Side-chain swaps in a minibinder against a DUF1330 protein

A lysine projects from a helix of our target, the DUF1330 domain-containing protein from Campylobacterales, and pairs with two glutamates of an 88-residue minibinder. Every structure here, and every verdict on whether a swap raises, lowers or preserves binding, is computed rather than measured.

Target sequence: MTTYVIGQICITDPVKWTEYKSKVQCTLEPYGGRVLLRGKHIDSFVGTIEYPDIVVIEFDSHENATHWFNSDEYQSIIAIRDKGAKITLHLFQ

Starting binder: SEEEKREKVIEAAEEAYERIKEEYKDDPYFEIEFEIYEDGLLILIEFEFRTSKKPYWDGVYFSVNIDDVEDYDEFADELFDGVVEEAR

Swaps are always in the binder, and each mutant is made from, and compared with, the running best.

1. Problem: Y37, on the binder's first strand, rests against target P14. What is the expected affinity change for Y37→F? Solution: None to speak of. Phenylalanine still meets P14, suggesting that the hydroxyl contributes little. The starting design remains the running best.

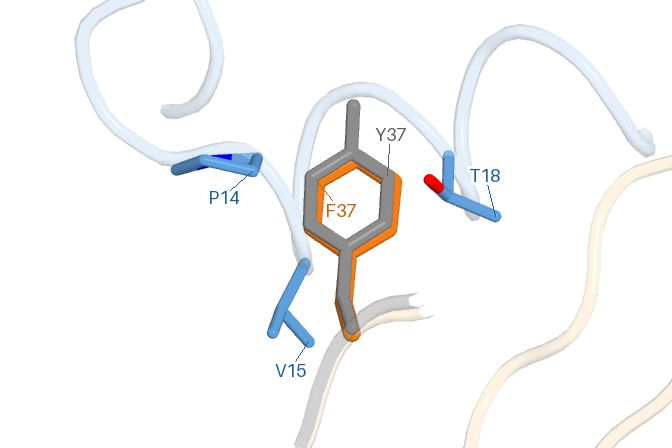
Y37→F beside target P14, V15 and T18, with the old side chain gray, the new one orange and target residues blue. Throughout, dashed lines are the polar contacts of just the one model drawn; a bond that most other predictions lack is treated as absent in the text.

2. Problem: L44, on the binder's second strand, touches target V15, while F62, on its third, has no steady target contact. Would you estimate that L44→A + F62→K strengthens, weakens or preserves binding? Solution: Strengthens, by this estimate, and both swaps are carried forward. A44 meets target V15 and T18, binder D39 now lies near target D13, and binder W57 leaves target L37. A smaller side chain may let the sheet settle closer, though neither swap is tested alone.

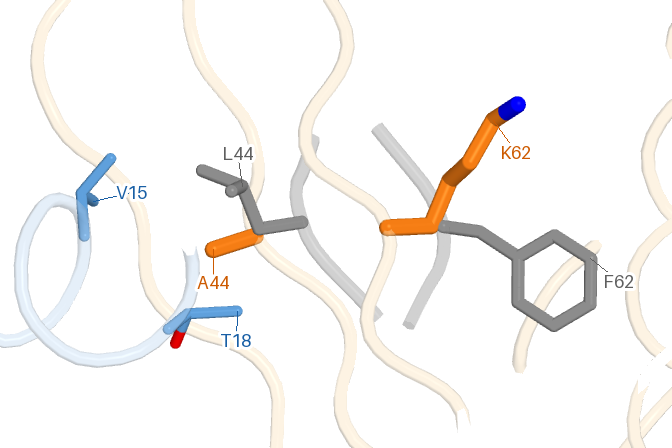
L44→A + F62→K, with target V15 and T18.

3. Problem: Binder E38 grazes target V15, while binder D39 lies against it, near target D13. Does E38→D + D39→E hurt or help predicted binding? Solution: It hurts. D38 has no steady target contact, and E39 keeps the same neighbours. The like-charge pairing persists, so the contacts offer little explanation.

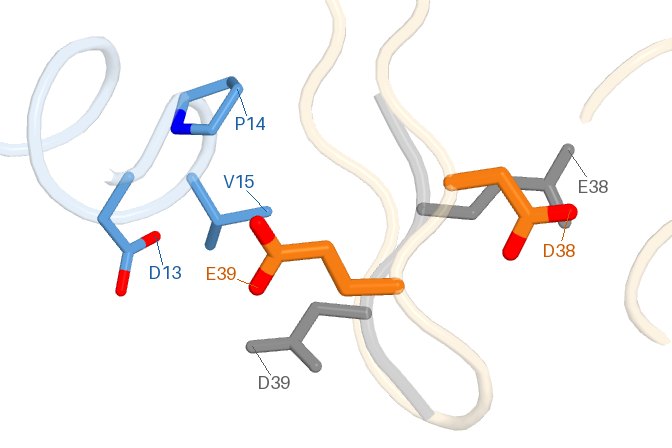
E38→D + D39→E, with target D13, P14 and V15.

4. Problem: In a binder loop, Y56 lies across target R34, V35 and L36 and hydrogen-bonds to target E58. Its neighbour W57 touches V35 and bonds to it backbone to backbone. What affinity change do you expect for Y56→L + W57→P? Solution: A predicted decrease. L56 reaches only target L36, and P57 meets target L36 and L37. Binder E48 loses target R38, and binder Y61 loses target T18. Leucine has no hydroxyl and proline no backbone NH, which may explain why both hydrogen bonds vanish.

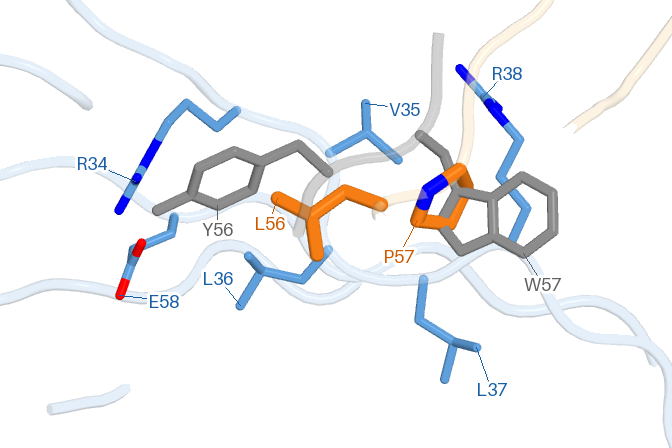
Y56→L + W57→P, with target R34 through R38 and E58.

5. Problem: Return to binder Y37, against target P14. What is your best estimate of how Y37→T affects binding? Solution: It weakens it, by this estimate. Threonine still touches P14, but its short branch probably covers the proline less well than a flat ring does.

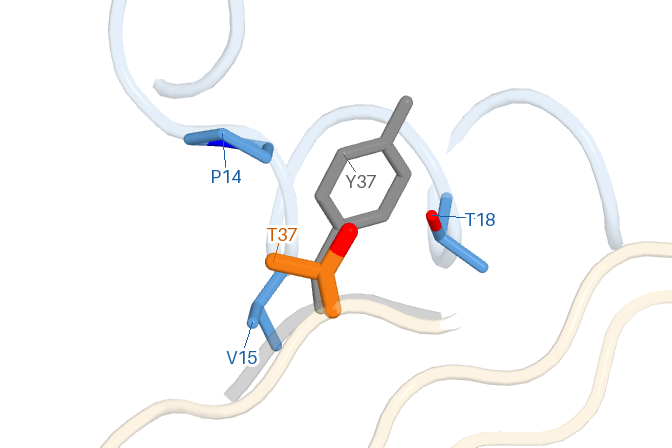
Y37→T, with target P14, V15 and T18.

6. Problem: Y61, on the binder's third strand, sits against target T18, K21 and S22, and E86, on its second helix, hydrogen-bonds to target Q25. Say whether Y61→F + E86→S hurts or helps. Solution: It hurts predicted binding. F61 keeps K21 and S22 but loses T18, and S86 finds no lasting partner. Either loss could be responsible.

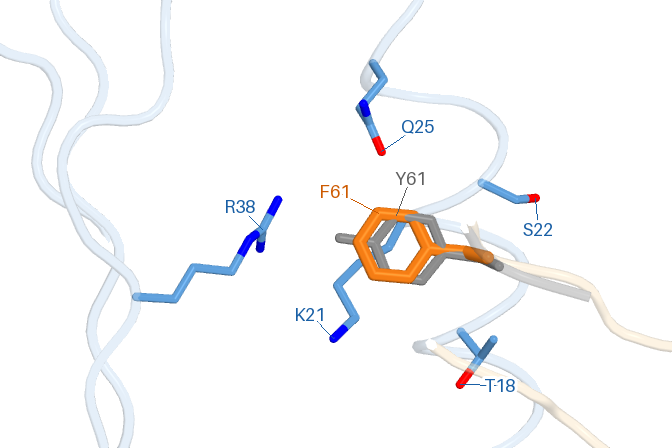
Y61→F, with target T18, K21, S22, Q25 and R38.

7. Problem: Binder D39 touches target V15 near D13, and the backbone of G59, on the binder's third strand, hydrogen-bonds to target Q25. What is the expected affinity change for D39→W + G59→H? Solution: A large decrease. The binder can no longer be placed reliably, so there are no new contacts to read. Added bulk at either position may keep the surfaces apart.

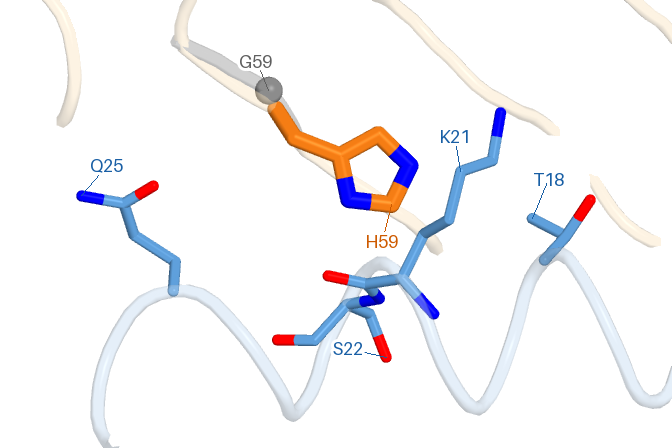
G59→H, with target T18, K21, S22 and Q25.

8. Problem: Binder A44 meets target V15 and T18, and binder D58 hydrogen-bonds to target Q25. Would A44→L + D58→S strengthen, weaken or preserve binding? Solution: Weaken it, by this estimate. Leucine touches the same residues as alanine, serine only brushes Q25, and binder D39 is no longer close to target D13. Leucine may prop the sheet away, or the missing hydrogen bond may be the cost.

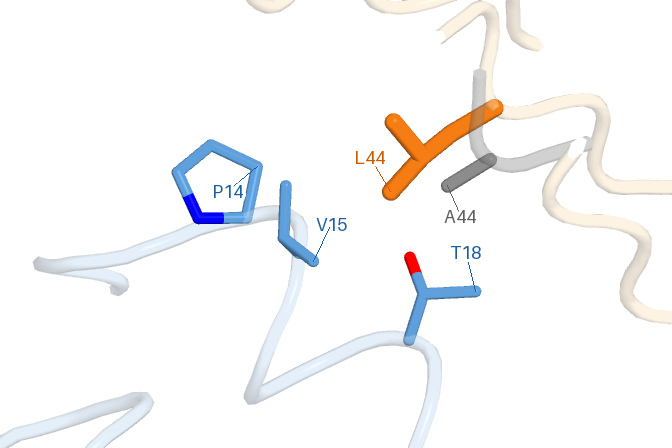
A44→L, with target P14, V15 and T18.

9. Problem: I45, on the binder's second strand, only skims target T18. Does I45→W hurt or help? Solution: It hurts modelled binding. Tryptophan also just skims T18, so the contacts do not explain this. Perhaps the large ring disturbs the binder's own packing.

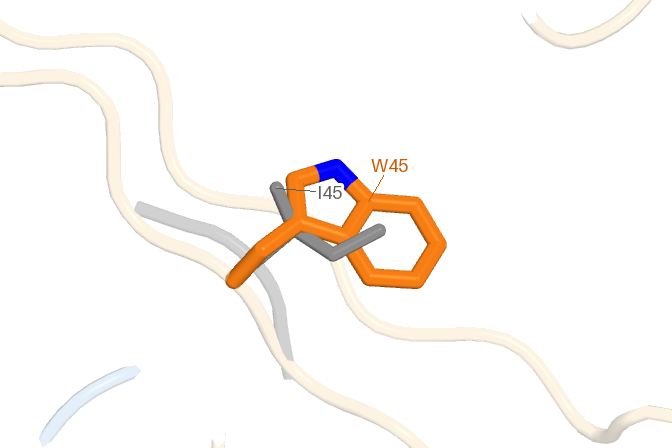
I45→W, with no target residue near enough to draw.

10. Problem: Binder Y37 covers target P14, and binder L42 grazes target V15. What affinity change is expected for Y37→M + L42→F? Solution: A decrease. Both new residues keep those contacts, but binder Y61 loses target T18. Flexible methionine may be a poor substitute for a ring, or phenylalanine may shift the fit.

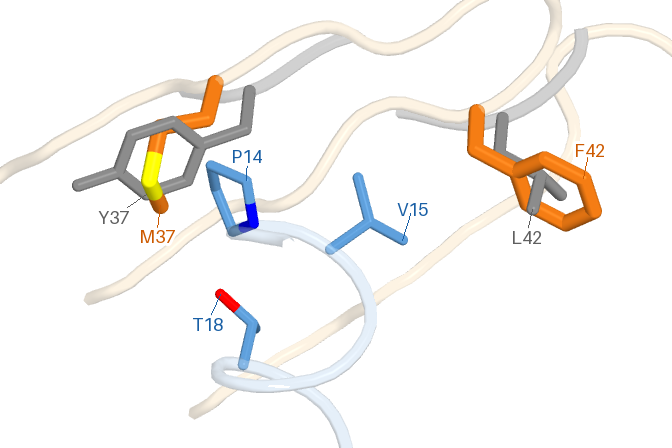
Y37→M + L42→F, with target P14, V15 and T18.

11. Problem: Consider again binder Y37 on target P14. Can you estimate whether Y37→D strengthens, weakens or preserves binding? Solution: Weakens, by this estimate. Aspartate still touches P14, and binder E35 gains a salt bridge to target K40. That apparently cannot repay the cost of putting a small, charged group against nonpolar proline.

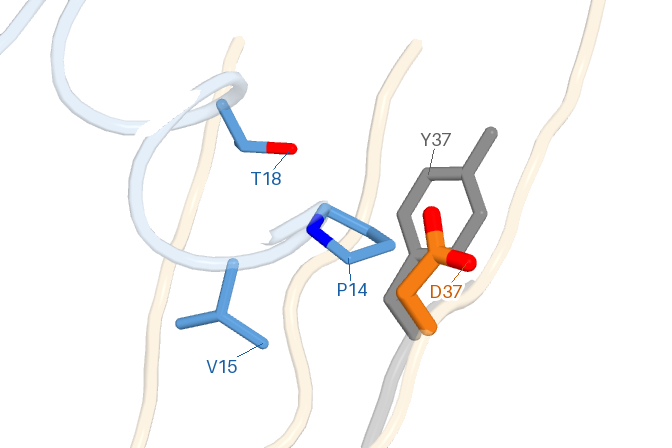
Y37→D, with target P14, V15 and T18.

12. Problem: Binder Y56 spans target R34, V35 and L36 and bonds to target E58, while binder E86 bonds to target Q25. Say whether Y56→E + E86→R hurts or helps. Solution: It hurts predicted binding badly. E56 has no steady target contact, and R86 scarcely reaches Q25. Binder W57 loses its backbone bond to V35 and binder E48 its salt bridge to target R38, although binder S63 now meets target E19. Exchanging a ring for a negative charge near target E58 plausibly dislodges the loop, but this mutant does not isolate that swap.

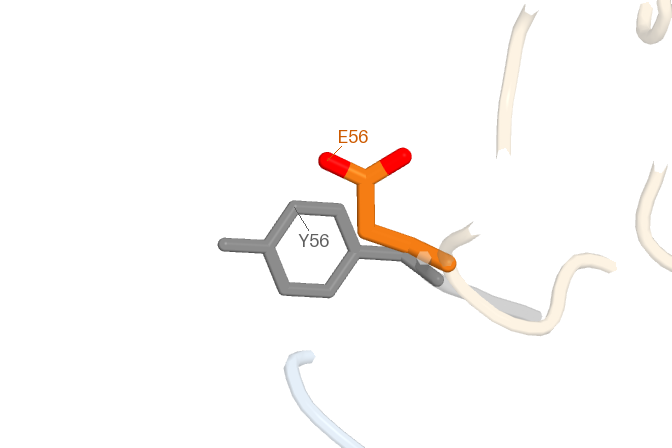
Y56→E, with the old binder laid onto the new pose and no target residue near enough to draw.

13. Problem: Binder W57 holds target V35 through packing and a backbone bond, and binder D58 bonds to target Q25. What is the expected affinity change for W57→Y + D58→Y? Solution: None to speak of, so the running best stands. Y57 keeps the backbone bond and touches target V35, L36 and L37, while Y58 only brushes Q25. Both swaps may be tolerated, or a gain may cancel a loss.

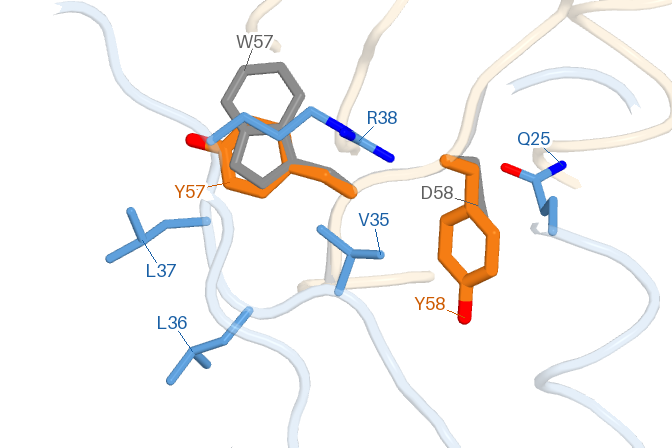
W57→Y + D58→Y, with target Q25 and V35 through R38.

14. Problem: S63, on the binder's third strand, just reaches target V15. In your estimate, does S63→V strengthen, weaken or preserve binding? Solution: It is predicted to strengthen it, and the swap joins the running best. Valine nestles against target V15, T18 and E19. Its branched, nonpolar side chain suits a strand and probably fills space that serine leaves open.

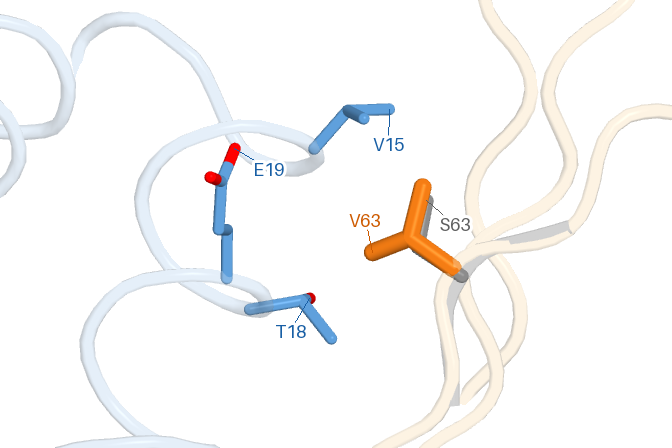
S63→V, with target V15, T18 and E19.

15. Problem: Binder V63 now touches target V15, T18 and E19. Does V63→L hurt or help predicted binding? Solution: Neither, so valine stays. Leucine keeps T18 and E19, but both it and binder L42 lose their packing against V15, while binder Y61 gains a hydrogen bond to target R38. The longer side chain seems to trade one contact for another.

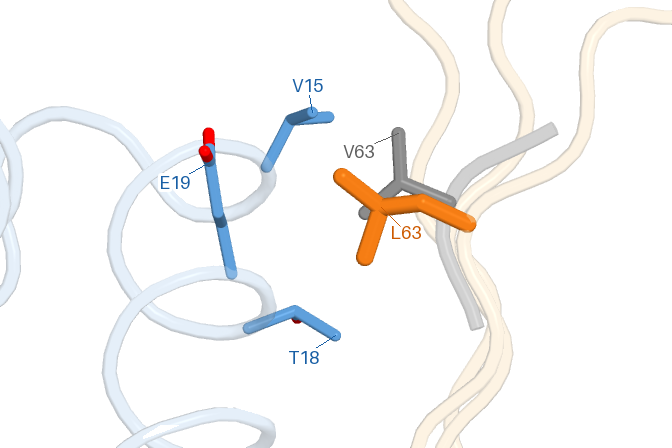
V63→L, with target V15, T18 and E19.

16. Problem: Binder Y61 sits against target T18, K21 and S22, and binder E86 bonds to target Q25. What is the expected affinity change for Y61→W + E86→R? Solution: An increase, and both swaps are kept. W61 retains tyrosine's packing partners and adds Q25, and R86 forms a salt bridge with target E29, although binder G59 loses its backbone bond to Q25. The broader ring, the charge pair or both may account for the gain.

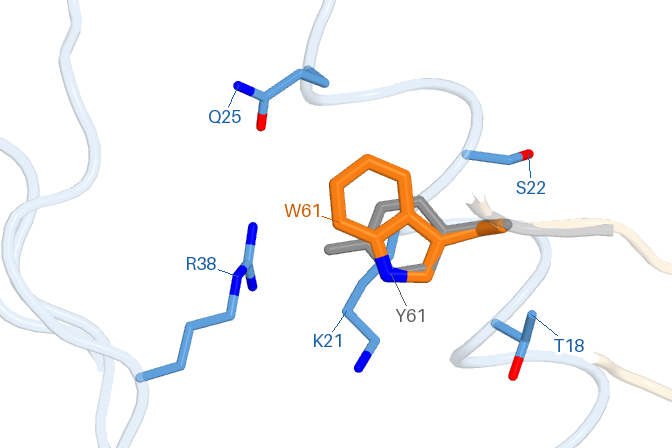
Y61→W, with target T18, K21, S22, Q25 and R38.

The best design overall carries L44→A + Y61→W + F62→K + S63→V + E86→R, and its predicted binding is far better than that of the start.

Final binder: SEEEKREKVIEAAEEAYERIKEEYKDDPYFEIEFEIYEDGLLIAIEFEFRTSKKPYWDGVWKVVNIDDVEDYDEFADELFDGVVERAR

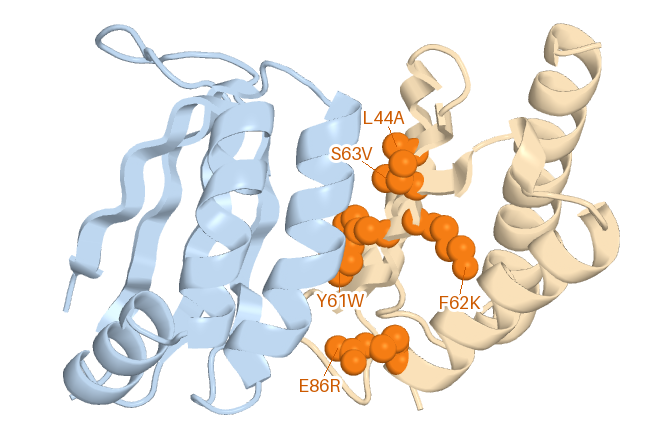
The whole final complex, with the target pale blue, the binder pale orange and side chains that differ from the start as orange spheres.

So what does this target want? Along its helical face, the predictions favor a sheet with well-fitted side chains: an aromatic ring at binder position 37 over target P14, and valine or leucine at binder position 63 against target T18 and E19. They also favor a small binder A44 facing target V15 and T18, judged together with K62, and a broad binder W61 across the helix, judged together with R86 opposite target E29. Binder E46 and E48 pair with our opening lysine, target K21, though no swap tests them.

Along the target's strand, the predictions favor keeping binder Y56, with its hydrogen bond to target E58, and tryptophan or tyrosine at binder position 57, with a backbone bond to target V35. In the binder, they disfavor small polar residues at 37 and tryptophan at 45. On the evidence of paired swaps, they also disfavor stripping the rings from the loop or adding bulk at both 39 and 59.